Q: The target is a phage repressor protein, or possibly one domain of it, with this sequence: MVVNTQKLKGKIVEKNTTQENVAKLCGMDRTTFYRKMKKGGDDFTIGEIHSMVSGIPLTKDEAMEIFF

The starting binder is a nanobody: QVQLQESGGGLVQAGGSLRLSCAASGRTSSIQATGWFRQAPGKEREFVATILLELGLTYYTDSVKGRFTISRDNAKNTVYLQMNSLKPDDTAVYYCAATTSDRFRPIVREYYDYWGQGTQVTVSS

Modelled complex:
């Protein structure tokens, strides 16, 4: 199982937001979000995934493509 | 604080179908994810499928994609594994597992806190 961080970055741009705004949705600072992305997304919690799905937003299909 | 009980195992011919159920009791509101693992004789327990209960997001090991479907019913306390196009290689004891952790490591057996006793699935050729 590998998080598709490139597709996540693409969706962030497509939805007219930023990695900083997404980090805020998840309750973390930008540096922490960047570190988790750099590590391939393995450190995202289920709660953080919930926040991204609802707040970016992502469809269920998009979320499955990115996080699964 | 969470108890899991599998059911629905049995003997089926290759190409057939079975539906496994995992009924949860106790502090079920704390469950974040429920998954299925299986163990064939002489092998280590391996990941099959998982579902994140709130969002309904699902993940499958490659060998079962397109054949198995994990789902949660409206009761929320039961997770199913629909197994179609069964092969002899699917023969195993199937274990339901649940985690209350918010860590997202669904394929790692050590991150599941609670386990059922298992249900035997036997697929004859």

Where does it sit?

A: Against target helix residues from Ile46 to Met64, and loop residues including Met1, Asp42, Thr45 and Phe68. Much of this surface is hydrophobic, and the binder meets it with CDR2 and CDR3. Numbering is sequential along each chain, with no antibody scheme. All structures and outcomes here are computed, and none has been confirmed by experiment.

Q: Each candidate is compared with the baseline, the best design so far. Binder Leu55, in CDR2, rests on target His50 and Val53. What does Leu55Arg do?

A: Predicted affinity falls. The candidate has no reliable placement, so its contacts are unknown. A long, charged side chain probably makes a poor cover for valine.

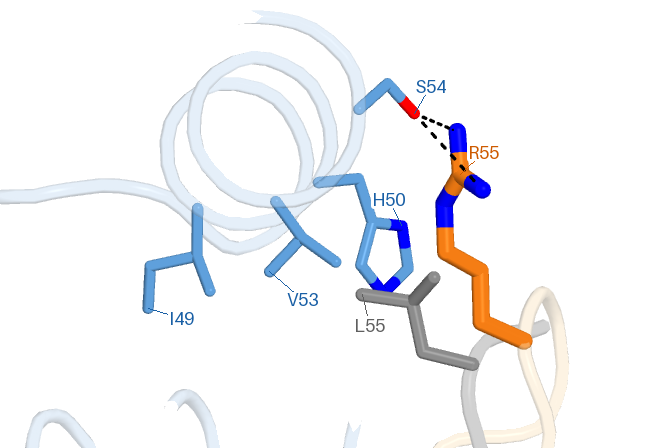
Leu55Arg near target Ile49, His50, Val53 and Ser54, with the old side chain gray, the new one orange and target residues blue. Dashes in these pictures mark polar contacts in a single prediction; the text follows the consensus of the predictions, so the two can differ.

Q: Binder Leu57, also in CDR2, lies against target Lys60, Ala63, Met64 and Phe68. What about Leu57Trp?

A: The modelled interaction gets weaker, and the binding position becomes uncertain. Tryptophan is hydrophobic too, but may be too bulky for the space leucine occupies.

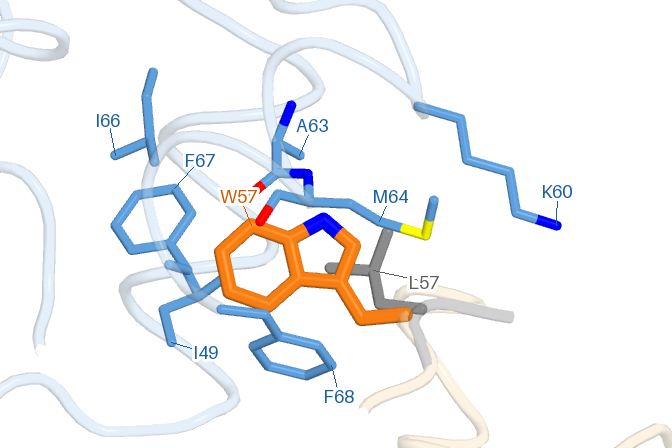
Leu57Trp, laid onto the baseline's pose, with target Lys60, Ala63, Met64 and Phe68.

Q: What if Leu55Asp puts a negative charge beside target His50 and Val53?

A: It is predicted to weaken binding, again without a dependable pose. Since both charges do worse than leucine, this spot likely favors a nonpolar side chain.

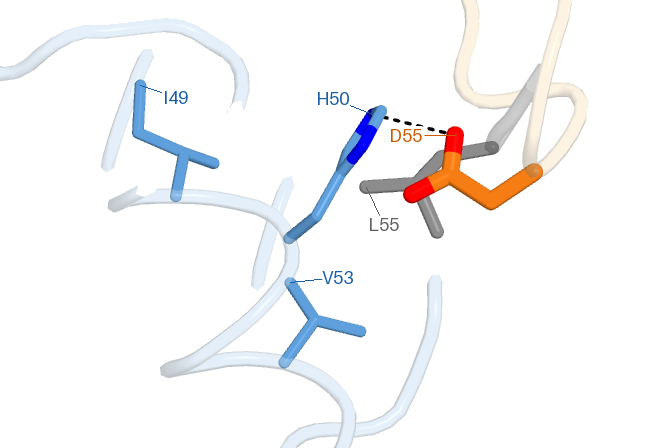
Leu55Asp with target Ile49, His50 and Val53.

Q: Binder Leu52 in CDR2 touches target Phe68, and binder Ser101 in CDR3 grazes target Ile46. How do Leu52Tyr and Ser101Lys fare together?

A: Predicted affinity falls steeply, and the complex is too uncertain to read. Crowding by tyrosine or a charge near isoleucine could be responsible, but the pair cannot be separated.

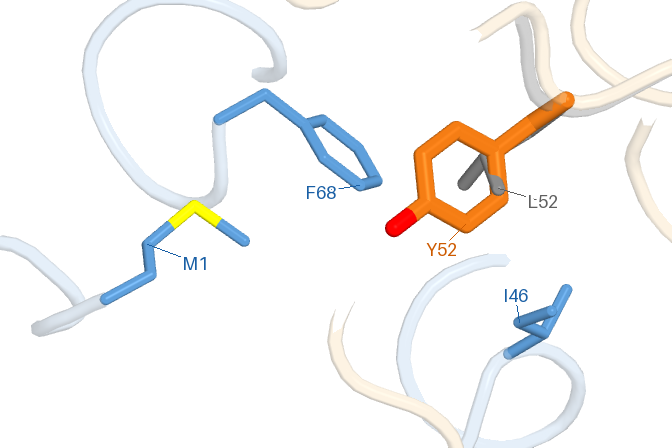
Leu52Tyr with target Met1, Ile46 and Phe68.

Q: In CDR1, binder Gln32 only just reaches target Ile46. What comes of Gln32Met?

A: Predicted affinity stays about level. Methionine makes fuller contact with target Ile46, a reasonable hydrophobic match that apparently adds little. The baseline keeps glutamine.

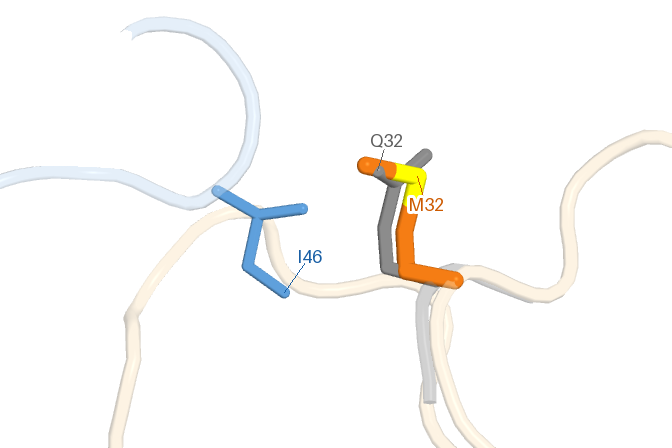
Gln32Met beside target Ile46.

Q: In CDR3, binder Asp102 touches target Thr45 and forms a backbone-to-backbone hydrogen bond with target Ile46. Binder Phe104 contacts target Met1, Ile46, Ile49, Phe67 and Phe68. What about Asp102Lys with Phe104Tyr?

A: Together they are predicted to weaken binding, and no trustworthy pose emerges. One reverses a charge and the other brings a hydroxyl into hydrophobic surroundings, so either could be costly.

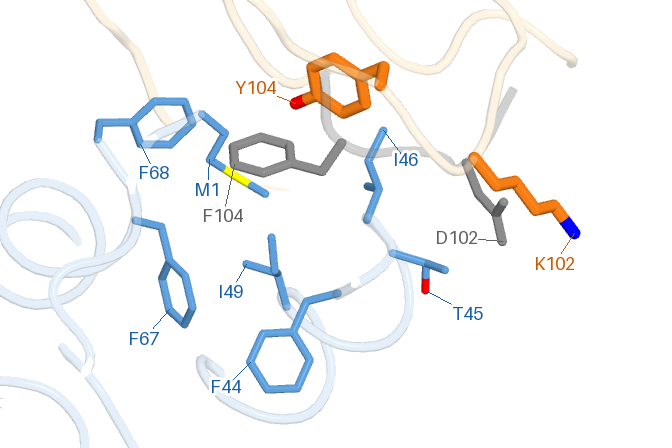
Phe104Tyr and Asp102Lys with target Met1, Thr45, Ile46, Ile49, Phe67 and Phe68.

Q: Binder Thr58 in CDR2 brushes target Met64 and Phe68, while binder Thr99 in CDR3 has no lasting target contact. What happens with Thr58Tyr and Thr99Lys?

A: The modelled interaction gets stronger, and both edits enter the baseline. Tyr58 settles against target Met64, and Lys99 lightly touches target Ile46. Aromatic rings pair well with methionine, which may explain the gain, though neither edit is isolated here.

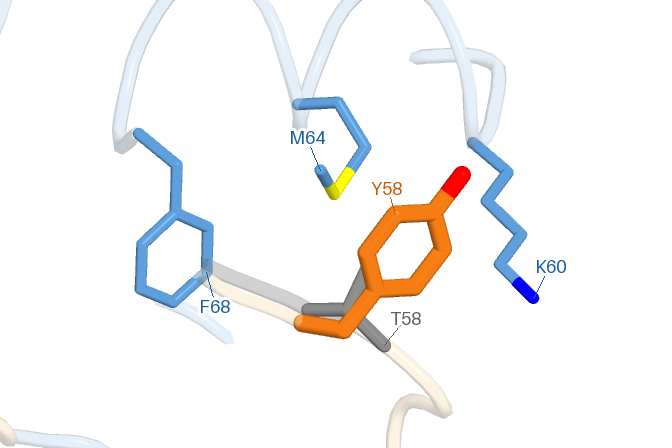
Thr58Tyr with target Lys60, Met64 and Phe68.

Q: How does Leu55Pro change the binder's contact with target His50 and Val53?

A: Predicted affinity drops sharply, leaving no well-defined pose. Proline is nonpolar, but it has less reach than leucine and constrains the backbone, so it may both uncover the site and distort CDR2.

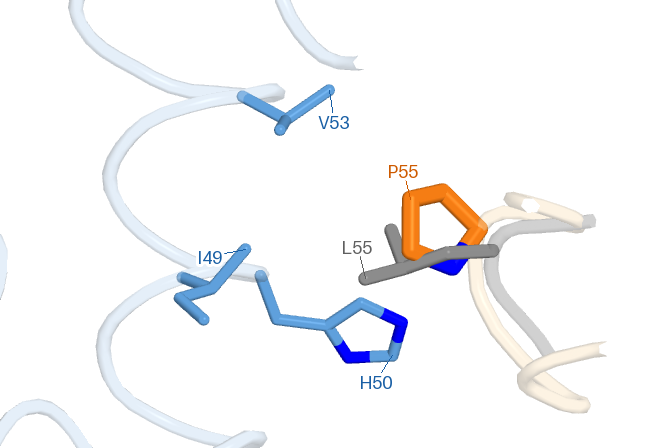
Leu55Pro with target Ile49, His50 and Val53.

Q: Binder Tyr58 now lies on target Met64. What does Tyr58Arg do?

A: The modelled interaction gets weaker. Arginine only skims target Met64 and Phe68, and binder Gly56 loses its backbone hydrogen bond to target Lys60. The ring probably covers methionine better, and a positive charge may be unwelcome near that lysine.

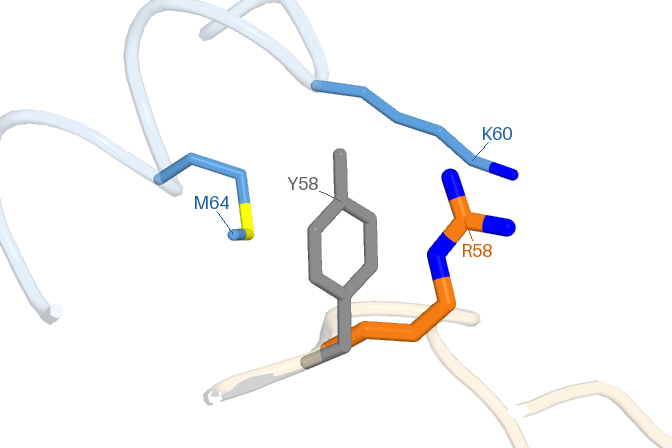
Tyr58Arg with target Lys60 and Met64.

Q: Binder Phe104 sits among target Met1, Ile46, Ile49, Phe67 and Phe68. And Phe104Leu?

A: Predicted affinity rises, and the edit is carried forward. Leucine has a narrower set of partners, target Ile49 and Phe68, while binder Leu52 gains contact with target Ile46. A smaller hydrophobic side chain may let the neighboring loop seat more closely.

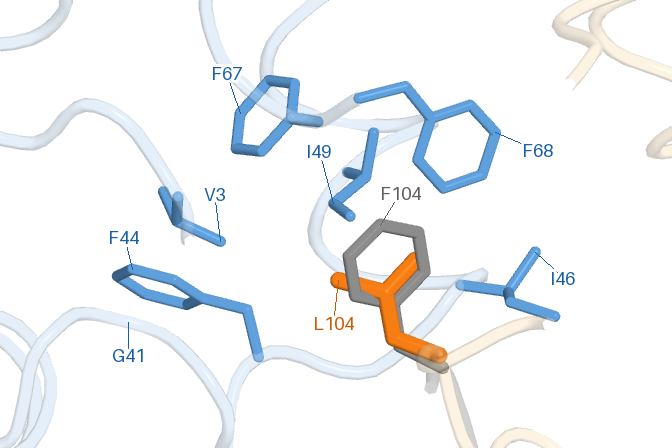
Phe104Leu with target Phe44, Ile46, Ile49, Phe67 and Phe68.

Q: Binder Leu53, in CDR2, makes no consistent contact with the target. Does Leu53Trp matter?

A: It is predicted to strengthen binding and joins the baseline. Tryptophan has no regular target contact either. Meanwhile binder Asp102 loses a hydrogen bond to the backbone of target Ile46, and binder Pro106 loses contact with target Phe68. The contacts do not explain this gain.

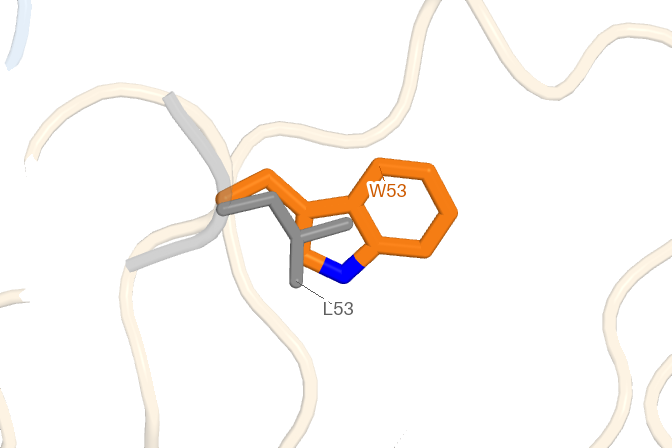
Leu53Trp, with no target residue close enough to be drawn.

Q: In this baseline, binder Glu54 in CDR2 has only a glancing contact with target His50, and binder Ile107 in CDR3 has no stable target partner. What about Glu54Asp with Ile107Glu?

A: Predicted affinity rises, and both are kept. Asp54 nestles against target His50 and hydrogen-bonds to it, Glu107 grazes target Met1, and binder Pro106 regains target Phe68. The shorter acid may be better placed for the histidine, but the gain belongs to the pair.

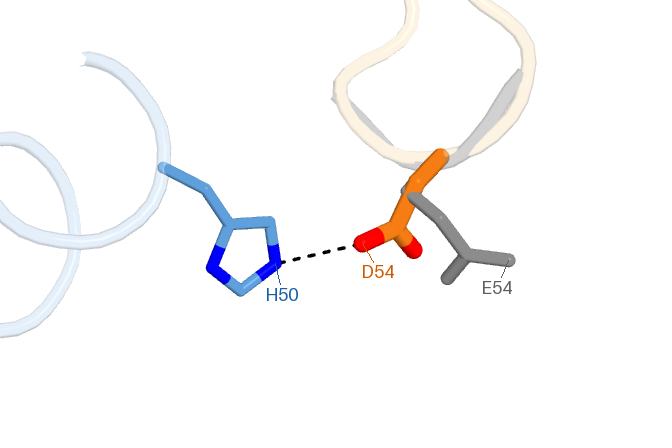
Glu54Asp beside target His50.

Q: Binder Leu104 now touches target Met1, Phe44, Ile49 and Phe68. What follows from Leu104Tyr?

A: The modelled interaction gets much weaker. Tyrosine contacts target Val3, Ile49, Phe67 and Phe68 and hydrogen-bonds to the Phe67 backbone, but binder Tyr59 loses its hydrogen bond to the backbone of target Met1. Since leucine also outdoes phenylalanine here, a ring probably fits this pocket less well, even with a new hydrogen bond.

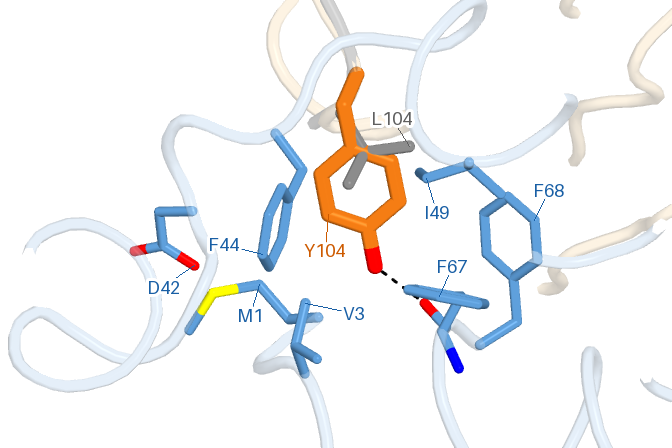
Leu104Tyr with target Met1, Val3, Phe44, Ile49, Phe67 and Phe68.

Q: Binder Arg105, in CDR3, lies against target Met1 and Asp42 and forms a salt bridge with the aspartate. How does Arg105Tyr fare?

A: Predicted affinity falls. Tyrosine keeps both partners, but a hydrogen bond replaces the salt bridge, and binder Pro106 comes away from target Phe68. A neutral hydroxyl is likely a poorer match for the acid than a positive charge.

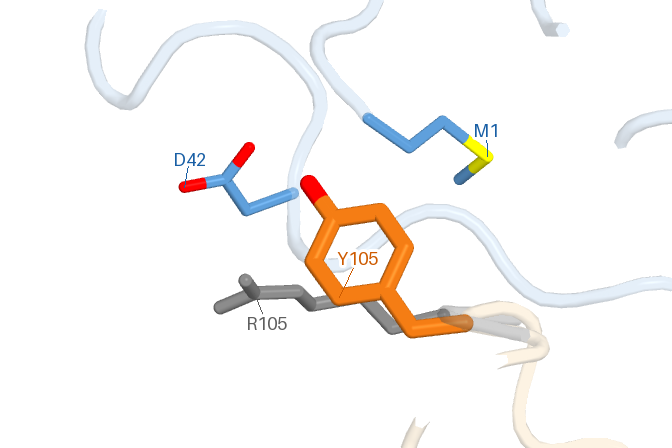
Arg105Tyr with target Met1 and Asp42.

Q: Binder Asp54 touches target His50 and hydrogen-bonds to it. What does Asp54Pro do?

A: It is predicted to weaken binding. Proline contacts target Ile46 instead, and its side chain cannot form the hydrogen bond. That suggests the link to histidine is useful, although backbone strain could also contribute.

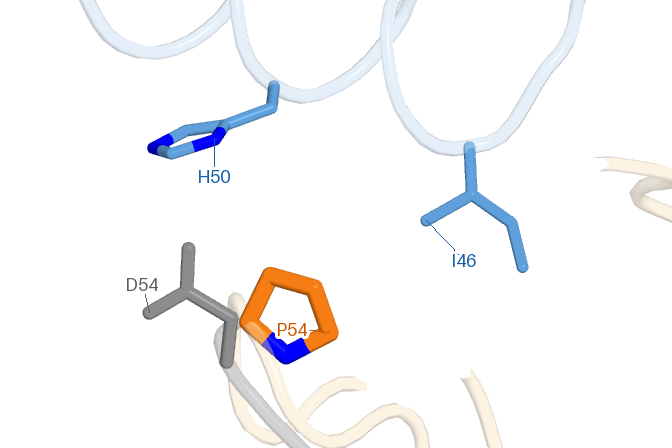
Asp54Pro with target Ile46 and His50.

Q: Tyr58Phe removes the hydroxyl from the binder ring that rests on target Met64. What is the effect?

A: The modelled interaction is essentially unchanged. Phenylalanine keeps the contact with target Met64, so the ring appears to matter more than the hydroxyl. Tyrosine stays in the baseline.

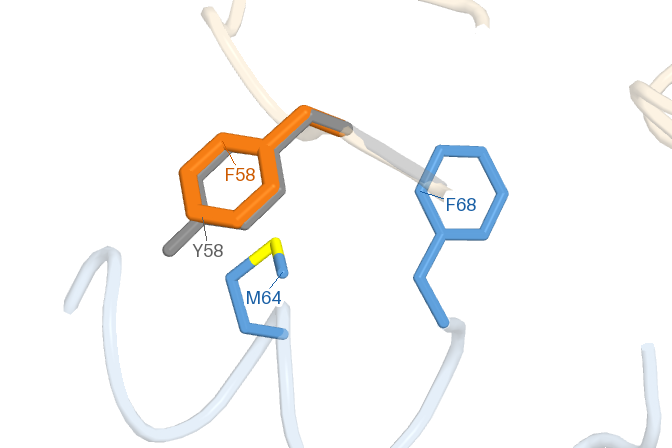
Tyr58Phe with target Met64 and Phe68.

Q: Binder Asp54 hydrogen-bonds to target His50, and binder Leu55 now covers target Ile49, His50 and Val53. What about Asp54Asn with Leu55Tyr?

A: Predicted affinity falls a long way. Asn54 loses the hydrogen bond and hardly reaches target His50, while Tyr55 keeps target His50 and Val53 but loses Ile49. The missing charge, the larger ring or both could account for it.

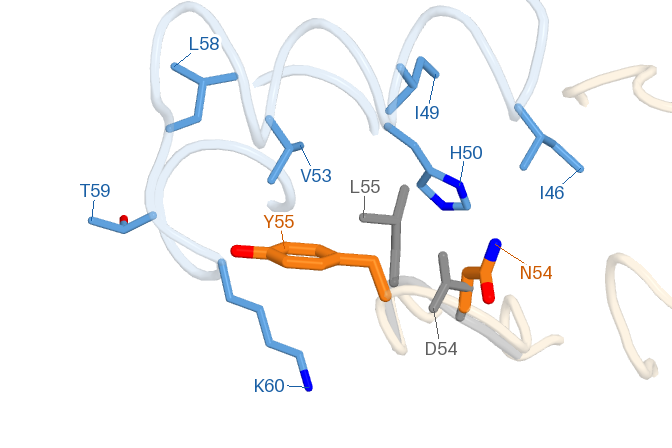
Leu55Tyr and Asp54Asn with target Ile46, Ile49, His50 and Val53.

Q: Binder Leu52 sits against target Ile46 and Phe68. What does Leu52Trp do?

A: It is predicted to weaken binding greatly. Tryptophan keeps both partners, but its neighbors shift: binder Leu55 loses target Ile49 and Val53, and binder Leu57 loses target Ala63 while gaining Lys60. The large ring probably pushes CDR2 out of place, as tyrosine may also do in the earlier pair.

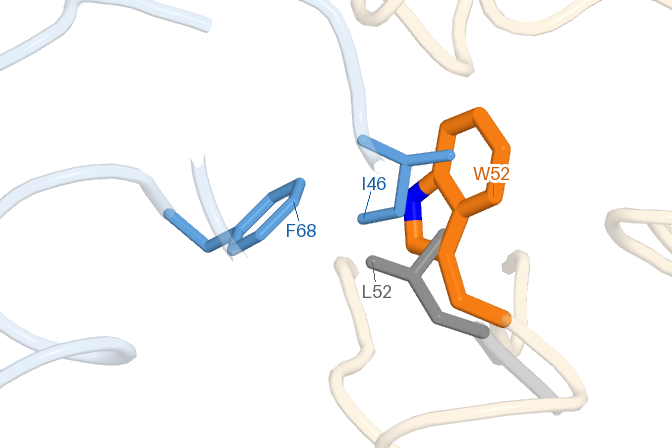
Leu52Trp with target Ile46 and Phe68.

Q: Which design comes out best overall?

A: The one carrying Leu53Trp, Glu54Asp, Thr58Tyr, Thr99Lys, Phe104Leu and Ile107Glu. Its predicted affinity is far above that of the start, and its interface is modelled with confidence.

Its sequence is: QVQLQESGGGLVQAGGSLRLSCAASGRTSSIQATGWFRQAPGKEREFVATILWDLGLYYYTDSVKGRFTISRDNAKNTVYLQMNSLKPDDTAVYYCAAKTSDRLRPEVREYYDYWGQGTQVTVSS

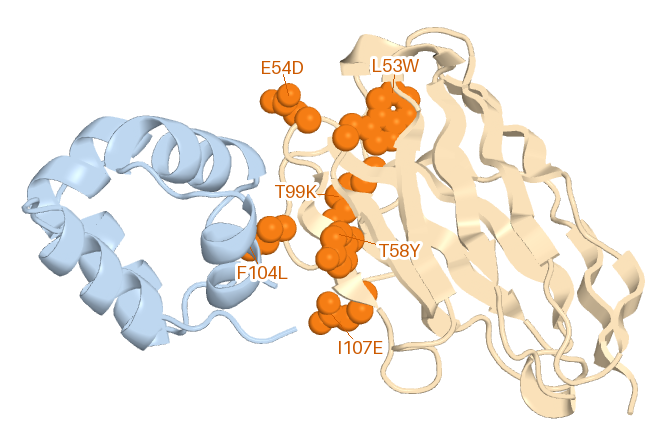
The whole final complex, with the target pale blue, the binder pale orange and the side chains that differ from the start as orange spheres.

Q: What does this target want from a binder?

A: The predictions favor leucine-sized hydrophobic side chains at the center. Binder Leu52 meets target Ile46 and Phe68, binder Leu55 covers target Ile49, His50 and Val53, binder Leu57 lies on target Ala63, Met64 and Phe68, and binder Leu104 fits among target Met1, Phe44, Ile49 and Phe68. An aromatic ring at binder position 58 suits target Met64, and binder Tyr59 and Pro106, never varied, both contact target Met1 and Phe68.

Around that core, they favor specific polar partners: binder Asp54 for target His50, and binder Arg105 for target Asp42. Binder Gly56 hydrogen-bonds to target Lys60, and binder Asp102 to target Thr45 and the backbone of Ile46 and Gly47, though neither is changed on its own. Binder Trp53 improves predicted affinity for reasons the contacts leave open.

They disfavor large rings in place of the central leucines, a charge at binder position 55, arginine at 58, proline at 54 or 55, and loss of the salt bridge at 105. An added contact can come with lower predicted affinity when the neighboring residues lose theirs.